A tryptophan, with its broad indole ring, sits on a strand of the target, a VOC domain-containing protein, in a site flanked by acidic loops. The binder is an 88-residue minibinder that meets this surface mainly with three strands and their connecting loops, together with one helix. All structures and effects described here come from computation and may differ from what real molecules do.

Target sequence: MSKPEFTAGLNIAMKIPKAQYEATVAFYRDTLGFDVEEDDVSYAPTVSRTHSVRFGPNTLWLDCVDNYSQPDLWLQLHTDDLDAAASKLADIGIHPCDEVEPLENLESRTHWIKNPAGVIHLLAESGRS

Starting binder: SLNDGNIYMNMMKKGGKYVVDVEMEVDGKWELFQVLLPIKEVKDVESIKDIIRGQELYAESGPKLKLSEEQVDQTARKIYEIIERNKN

Predicted complex (target, then binder):
Amino acid sequence: MSKPEFTAGLNIAMKIPKAQYEATVAFYRDTLGFDVEEDDVSYAPTVSRTHSVRFGPNTLWLDCVDNYSQPDLWLQLHTDDLDAAASKLADIGIHPCDEVEPLENLESRTHWIKNPAGVIHLLAESGRS
Amino acid sequence: SLNDGNIYMNMMKKGGKYVVDVEMEVDGKWELFQVLLPIKEVKDVESIKDIIRGQELYAESGPKLKLSEEQVDQTARKIYEIIERNKN
Repeated sequence: MSKPEFTAGLNIAMKIPKAQYEATVAFYRDTLGFDVEEDDVSYAPTVSRTHSVRFGPNTLWLDCVDNYSQPDLWLQLHTDDLDAAASKLADIGIHPCDEVEPLENLESRTHWIKNPAGVIHLLAESGRS
Repeated sequence: SLNDGNIYMNMMKKGGKYVVDVEMEVDGKWELFQVLLPIKEVKDVESIKDIIRGQELYAESGPKLKLSEEQVDQTARKIYEIIERNKN
């Protein structure tokens, strides 16, 4: 029986209500002095503005979501076997919720999932075996 | 396929960039790091190589990575191959 492995991914998306967005960007860019770039939102219909923060080995995406009243974090996981991972997650009642956001993958196999606390994770298949 | 034995990639589009998680051997260790490529700047393999050269790369393990020119070339060619196969 195949046992899938999981590792942390490199993308973190912070979903930020409009009212706090500029101050949050300024916090990372100006107060903390991180490398922050405003990015094009043409590929993200759910987000009105986005910035990318070079955050150690991670990219921290600061996404402005006009309809949010509270901030949220979306995380990423890698697995070496997406089908086996999906089966393992199904054993505890966790099923793909791929409708939460369109994602334009280029030859990547992915699912969106929610952890038991309702926190969204992008589960992506990796090449490690 | 994302796995060709020497290099593996997860690639998506976000923020007007190709967001590429790369796994490959660097200095005897299998490393995971990210390359960000502004879509408008990607024209060919050479343009991808230039973007990679100008980018600070960090291993998941923590240290800053320095890719050899061979590794830059290998990474850029694989990225370009994936991009070209997905143009439809």

Changes always refer to the binder, and each trial is compared with the current lead, which at first is the starting design.

Trial 1 makes Y8W+Y18R. In the binder's first strand, Tyr8 hydrogen-bonds to the backbone of target Glu125 and lies against Ser126 and Gly127, while Tyr18, in the second strand, rests on target Leu106. The pair is predicted to be strongly deleterious. The tryptophan reaches target Asp80 and Ser126 but lacks the hydrogen bond, and the arginine finds no lasting partner. Losing the tyrosine hydroxyl and uncovering a hydrophobic leucine may both contribute.

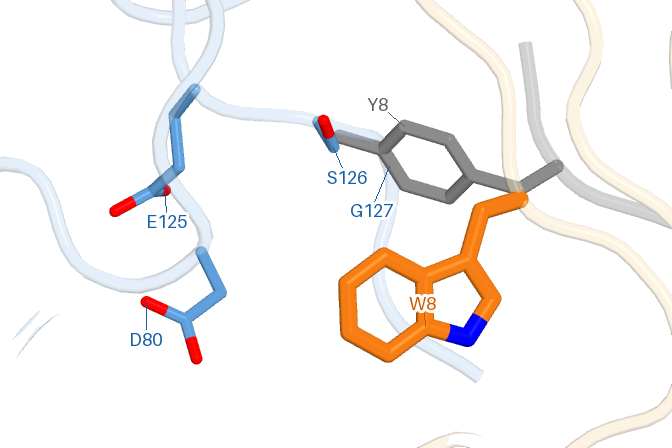
Y8W near target Asp80, Glu125, Ser126 and Gly127, with the old side chain in gray, the new one in orange and target residues in blue. Here and below, any dashes link polar atoms that lie close in one sampled model; the description keeps to bonds found in a majority of the models.

Trial 2 tests K17R+I83M. Binder Lys17, in the second strand, forms salt bridges with target Glu37 and Asp39, and helical Ile83 only grazes target Leu106. A deleterious effect is predicted. Arginine keeps both bridges and adds a hydrogen bond to target Ser52, while methionine drifts out of contact. Backbone bonds to target Asp40 and Ser108 are lost nearby, so conserving charge may not conserve the fit.

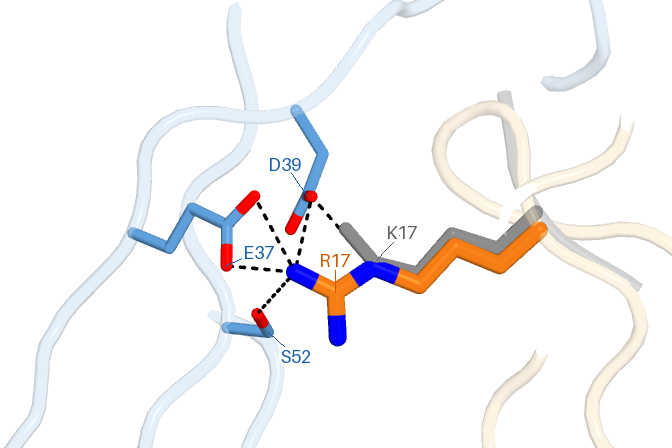
K17R with target Glu37, Asp39 and Ser52.

In trial 3, Q34K+K40R replaces a third-strand glutamine that lies on target Leu10 and hydrogen-bonds to Asn11 and Thr59, along with a loop lysine that brushes target Asp40. This too is predicted to be deleterious. The new lysine bonds to target Asn11 and the Leu10 backbone but no longer to Thr59, and the arginine stays marginal. An amide, which both donates and accepts hydrogen bonds, may suit this uncharged patch better.

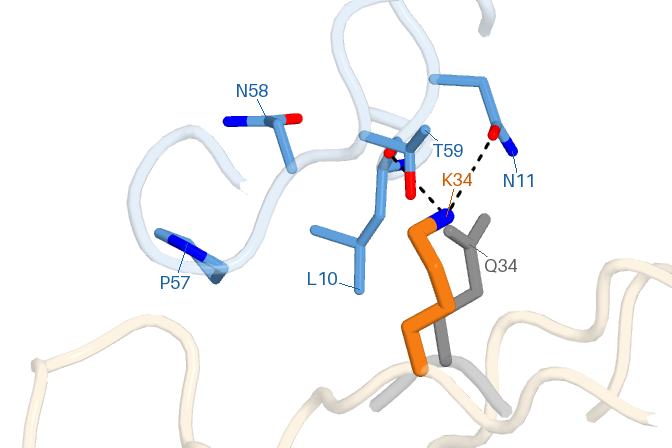
Q34K among target Leu10, Asn11, Pro57, Asn58 and Thr59.

Trial 4 combines N10T+G15A+E60L. Binder Asn10 hydrogen-bonds to the backbone of target Glu125, Gly15 in the first turn pairs backbones with target Asp40, and loop residue Glu60 skims target Ala8 and Pro57. The set is predicted to be neutral. Alanine adds contact with target Asp39 and Trp61, and leucine with target Leu10, while threonine gives up the hydrogen bond and leans on target Ser126. Gains and losses may cancel.

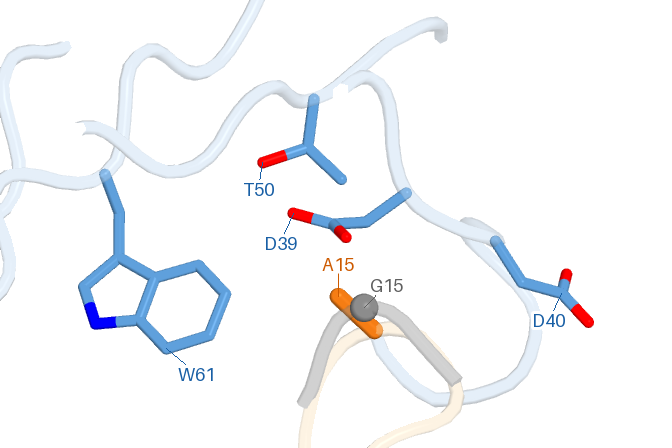
G15A beside target Asp39, Asp40, Thr50 and Trp61.

Trial 5, K17P+E60K, alters the binder lysine that bridges target Glu37 and Asp39 and the glutamate at the edge of target Ala8 and Pro57. The predicted effect is severely deleterious, and no reliable binding arrangement emerges. Proline is the likelier cause, since it removes both the charge and a backbone NH from a strand, but it is not tested alone.

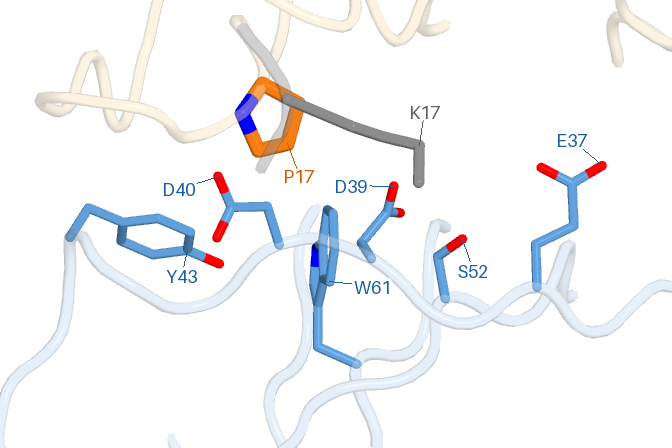
K17P with target Glu37, Asp39, Asp40, Tyr43, Ser52 and Trp61.

Trial 6 introduces D21Q+Q55Y. Binder Asp21, in the second strand, touches target Leu10 and hydrogen-bonds to His78, whereas loop residue Gln55 has no regular partner. Together the changes are predicted to be neutral. The new glutamine bonds to target Gln76 and His78, and the tyrosine settles against target Arg54. A polar partner for the histidine apparently need not be charged.

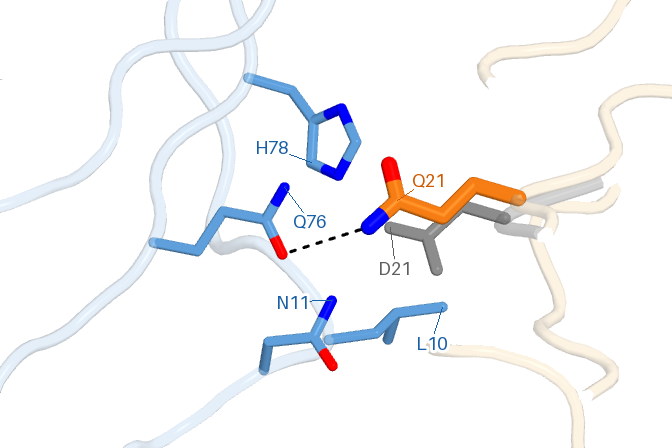
D21Q near target Leu10, Asn11, Gln76 and His78.

With V19L+I82V, trial 7 enlarges a second-strand valine resting on target Trp61 and shortens a helical isoleucine resting on target Leu106 and Glu107. The exchange is predicted to be deleterious. The leucine still meets the tryptophan, but the new valine hardly reaches its partners. One carbon fewer may loosen the helix's hold on that target loop.

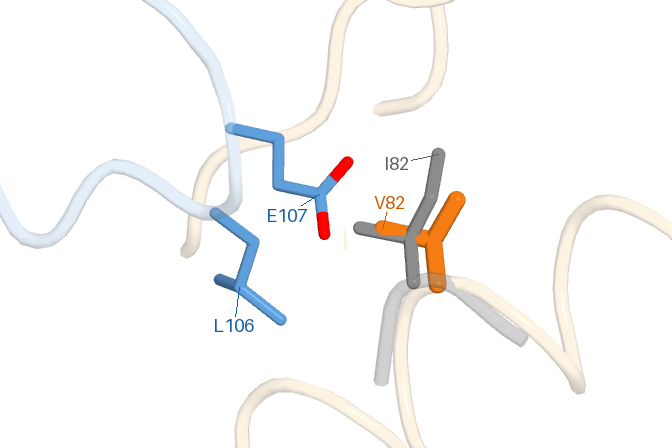
I82V opposite target Leu106 and Glu107.

Trial 8 makes K17N+K40R, at the binder lysine paired with target Glu37 and Asp39 and the one just reaching Asp40. Again the prediction is deleterious. Asparagine hydrogen-bonds to target Asp39 and touches Trp61, and arginine now forms a salt bridge with Asp40. That peripheral bridge seems a poor substitute for those lost at position 17.

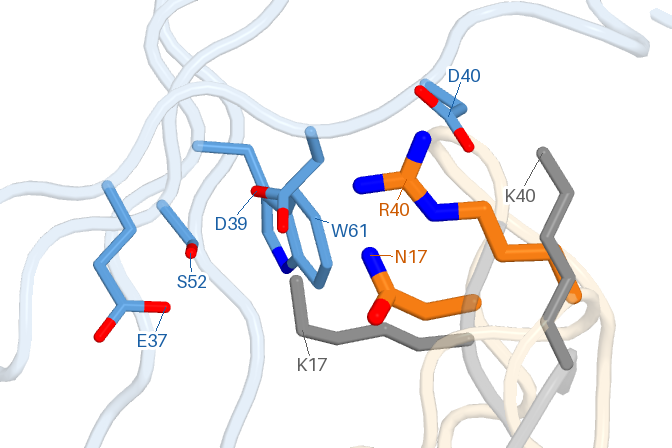
K17N+K40R with target Glu37, Asp39, Asp40, Ser52 and Trp61.

In trial 9, D21R+I83M replaces the aspartate beside target Leu10 and His78 and the isoleucine at the fringe of Leu106. These changes are predicted to be deleterious. Arginine keeps a bond to the histidine, but it and binder Leu32 lose touch with target Leu10, and methionine again has no stable contact. Arginine may be too bulky here, although I83M, shared with trial 2, could be responsible.

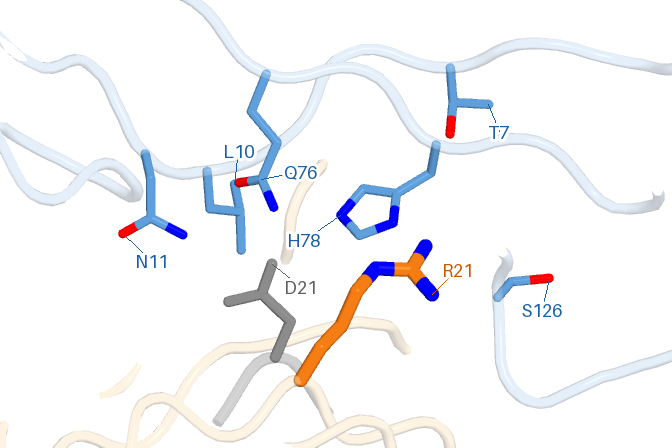
D21R among target Thr7, Leu10, Asn11, Gln76, His78 and Ser126.

Trial 10 tests K13Y+G16H. Binder Lys13, in the first strand, lies against target Tyr43, Glu104 and Leu106, holding Glu104 by both a backbone bond and a salt bridge. Gly16, in the turn, pairs backbones with target Asp40. The result is predicted to be deleterious. Tyrosine keeps the packing and backbone bond but cannot form the bridge, and both turn positions lose their bonds to Asp40. The turn may need a conformation that glycine at 16 adopts most easily.

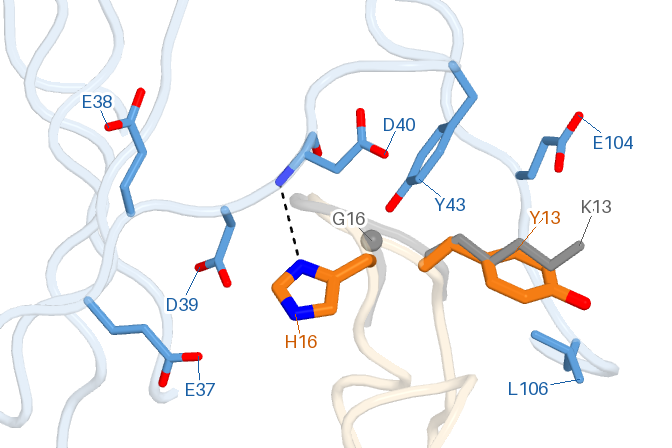
K13Y+G16H with target Glu37, Glu38, Asp39, Asp40, Tyr43, Glu104 and Leu106.

Trial 11, G16N+Q34H, changes the same glycine facing target Asp40 and the glutamine bonded to target Asn11 and Thr59. It is predicted to be deleterious. The asparagine's backbone bonds to target Asp39, but the turn's pairing with Asp40 disappears again, and histidine keeps only the hydrogen bond to Thr59. Both original residues seem to provide a geometry that is hard to imitate.

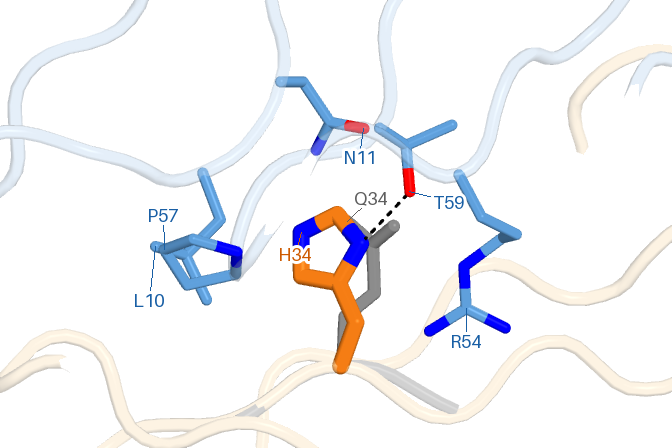
Q34H near target Leu10, Asn11, Arg54, Pro57 and Thr59.

Trial 12 makes Y58I+E60F in one binder loop, where Tyr58 covers target Gly56 and Pro57 and Glu60 lightly meets Ala8 and Pro57. The pair is predicted to be beneficial and becomes the current lead. Isoleucine retains the tyrosine's partners, and phenylalanine lies on target Ala8 and Leu10. Fuller cover of this nonpolar patch may explain the gain, though neither change is isolated.

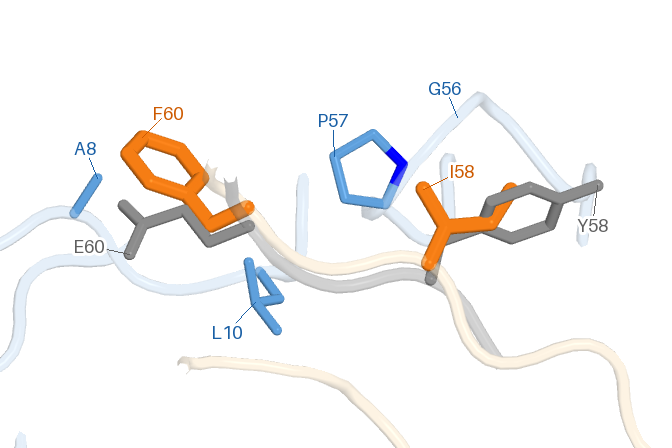
Y58I+E60F against target Ala8, Leu10, Gly56 and Pro57.

Trial 13 applies M11I+K14Y+F60E to that design. Binder Met11 touches target Leu106 and pairs with its backbone. Lys14, also in the first strand, lies on target Trp61 and bridges to Asp63, but sits close to the like charge of target Lys15. Phe60 covers target Ala8 and Leu10. The prediction is beneficial, and all three changes pass into the current lead. Tyrosine packs against target Ala44 and Trp61 and hydrogen-bonds to Asp63, plausibly satisfying the acid without repelling the lysine. Isoleucine, a good strand former, keeps the Leu106 contacts and restores a backbone bond to target Ser108. The returning glutamate touches target Leu10, so the design can advance without an aromatic ring at 60.

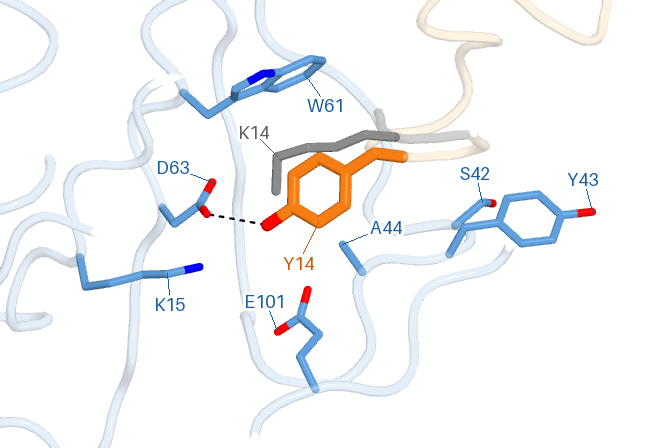
K14Y among target Lys15, Ser42, Tyr43, Ala44, Trp61, Asp63 and Glu101.

Trial 14 tests G15A+E60R. Binder Gly15 now pairs backbones with target Ser42, and Glu60 rests on target Leu10. This combination is predicted to be beneficial and is carried forward as the current lead. Alanine keeps the backbone bond and adds a methyl group against target Trp61. Arginine stays on Leu10 and reaches further, bonding to target Thr7 and the backbone of Ala8. G15A also belonged to the neutral trial 4, so the gain may come from the arginine or depend on the altered surroundings.

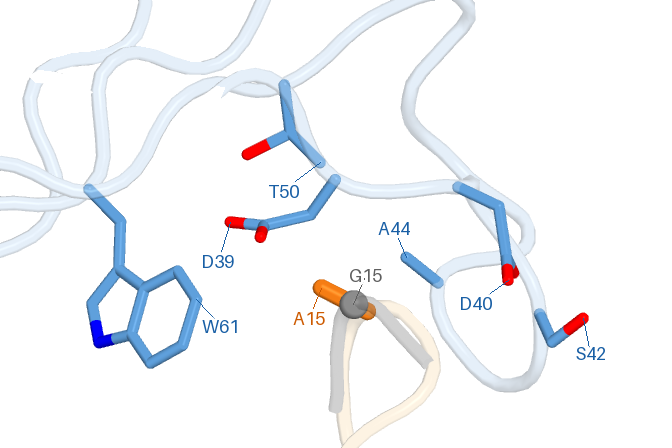
G15A beside target Asp39, Asp40, Ser42, Ala44, Thr50 and Trp61.

In trial 15, I11N+M12P+E23N replaces the isoleucine paired with target Leu106, the neighboring methionine on target Leu103, and a second-strand glutamate bonded to target Ser126. A strongly deleterious effect is predicted, with no dependable placement of the binder. Losing two hydrophobic side chains and inserting a proline probably disrupts the first strand's pairing with the target, and the effect of E23N cannot be separated.

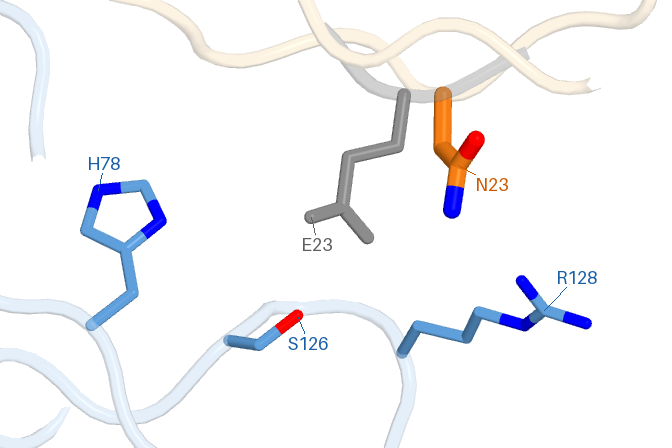
E23N, with the variant overlaid on the earlier design's pose, near target His78, Ser126 and Arg128.

Trial 16 makes K17Q+E23A+N86Q. Binder Lys17 bridges target Glu37 and Asp39, Glu23 bonds to target Ser126, and helical Asn86 touches target Leu106 and Glu107 and bonds to the latter. The set is predicted to be markedly deleterious. Position 17 retains only a hydrogen bond to Asp39, alanine loses contact, and position 86 keeps its bond to Glu107. The missing salt bridges are a likely cause, perhaps compounded by the loss at 23.

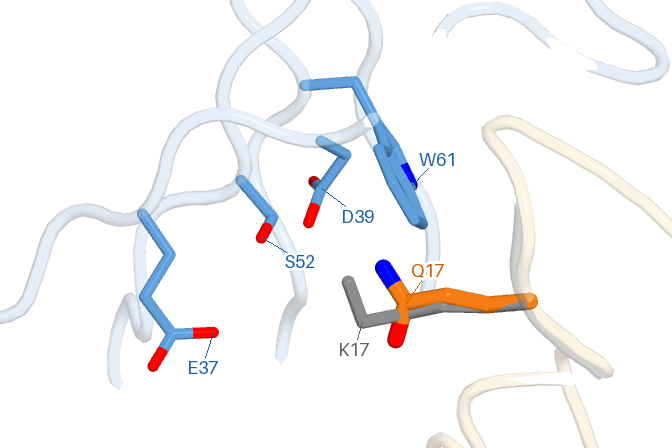
K17Q with target Glu37, Asp39, Ser52 and Trp61.

Trial 17, Y14K+A15D, changes the tyrosine that meets target Ala44, Trp61 and Asp63, and the alanine that meets Ser42 and Trp61. It is predicted to be highly deleterious, and no convincing complex forms. The starting design tolerates lysine at 14, so suspicion falls on the aspartate, which would put a negative charge beside the indole and the target's acidic loop.

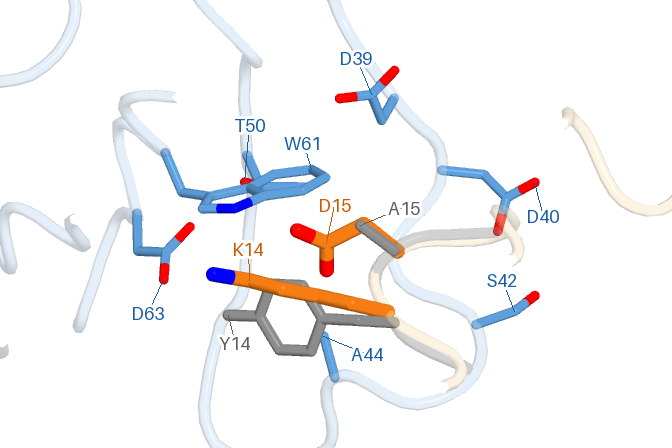
Y14K+A15D, with the variant overlaid on the earlier design's pose, near target Asp39, Asp40, Ser42, Ala44, Thr50, Trp61 and Asp63.

The best design overall comes from trial 14 and carries M11I+K14Y+G15A+Y58I+E60R. It is predicted to be far better than the start, and its interface is modelled with confidence.

Final binder: SLNDGNIYMNIMKYAGKYVVDVEMEVDGKWELFQVLLPIKEVKDVESIKDIIRGQELIARSGPKLKLSEEQVDQTARKIYEIIERNKN

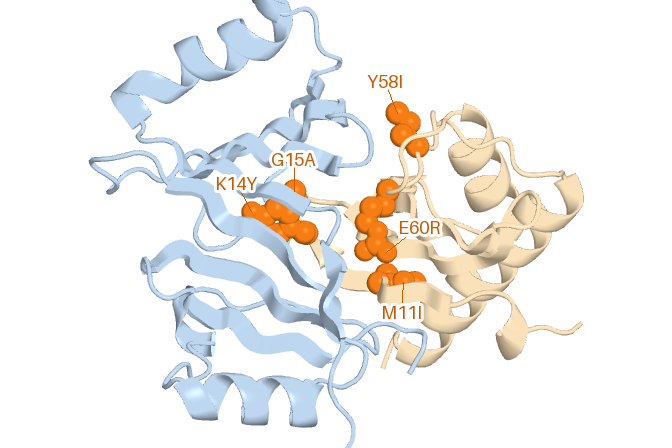
The whole final complex, with the target in pale blue, the binder in pale orange and side chains that differ from the start as orange spheres.

The predictions favor a binder that surrounds target Trp61 with uncharged side chains: Tyr14, which also bonds to target Asp63, a small residue at 15, and Val19 and Leu36. They favor a first strand that pairs with the backbones of target Glu104 and Leu106, with hydrophobic residues at 11 and 12, and with binder Tyr18 and Ile82 helping to cover Leu106. Lysines at 13 and 17 suit target Glu104 and the Glu37 and Asp39 pair, glycine suits position 16, and glutamine at 34 serves target Asn11 and Thr59. Position 21 accepts a modest polar partner for target His78. In the outer loop, isoleucine at 58 fits target Gly56 and Pro57, and position 60 is permissive, with arginine offering both packing and hydrogen bonds. Although the changes were only tested in combination, the predictions argue against proline in the contacting strands, an acid at 15, a side chain at 16 and any of the replacements tried for Lys17.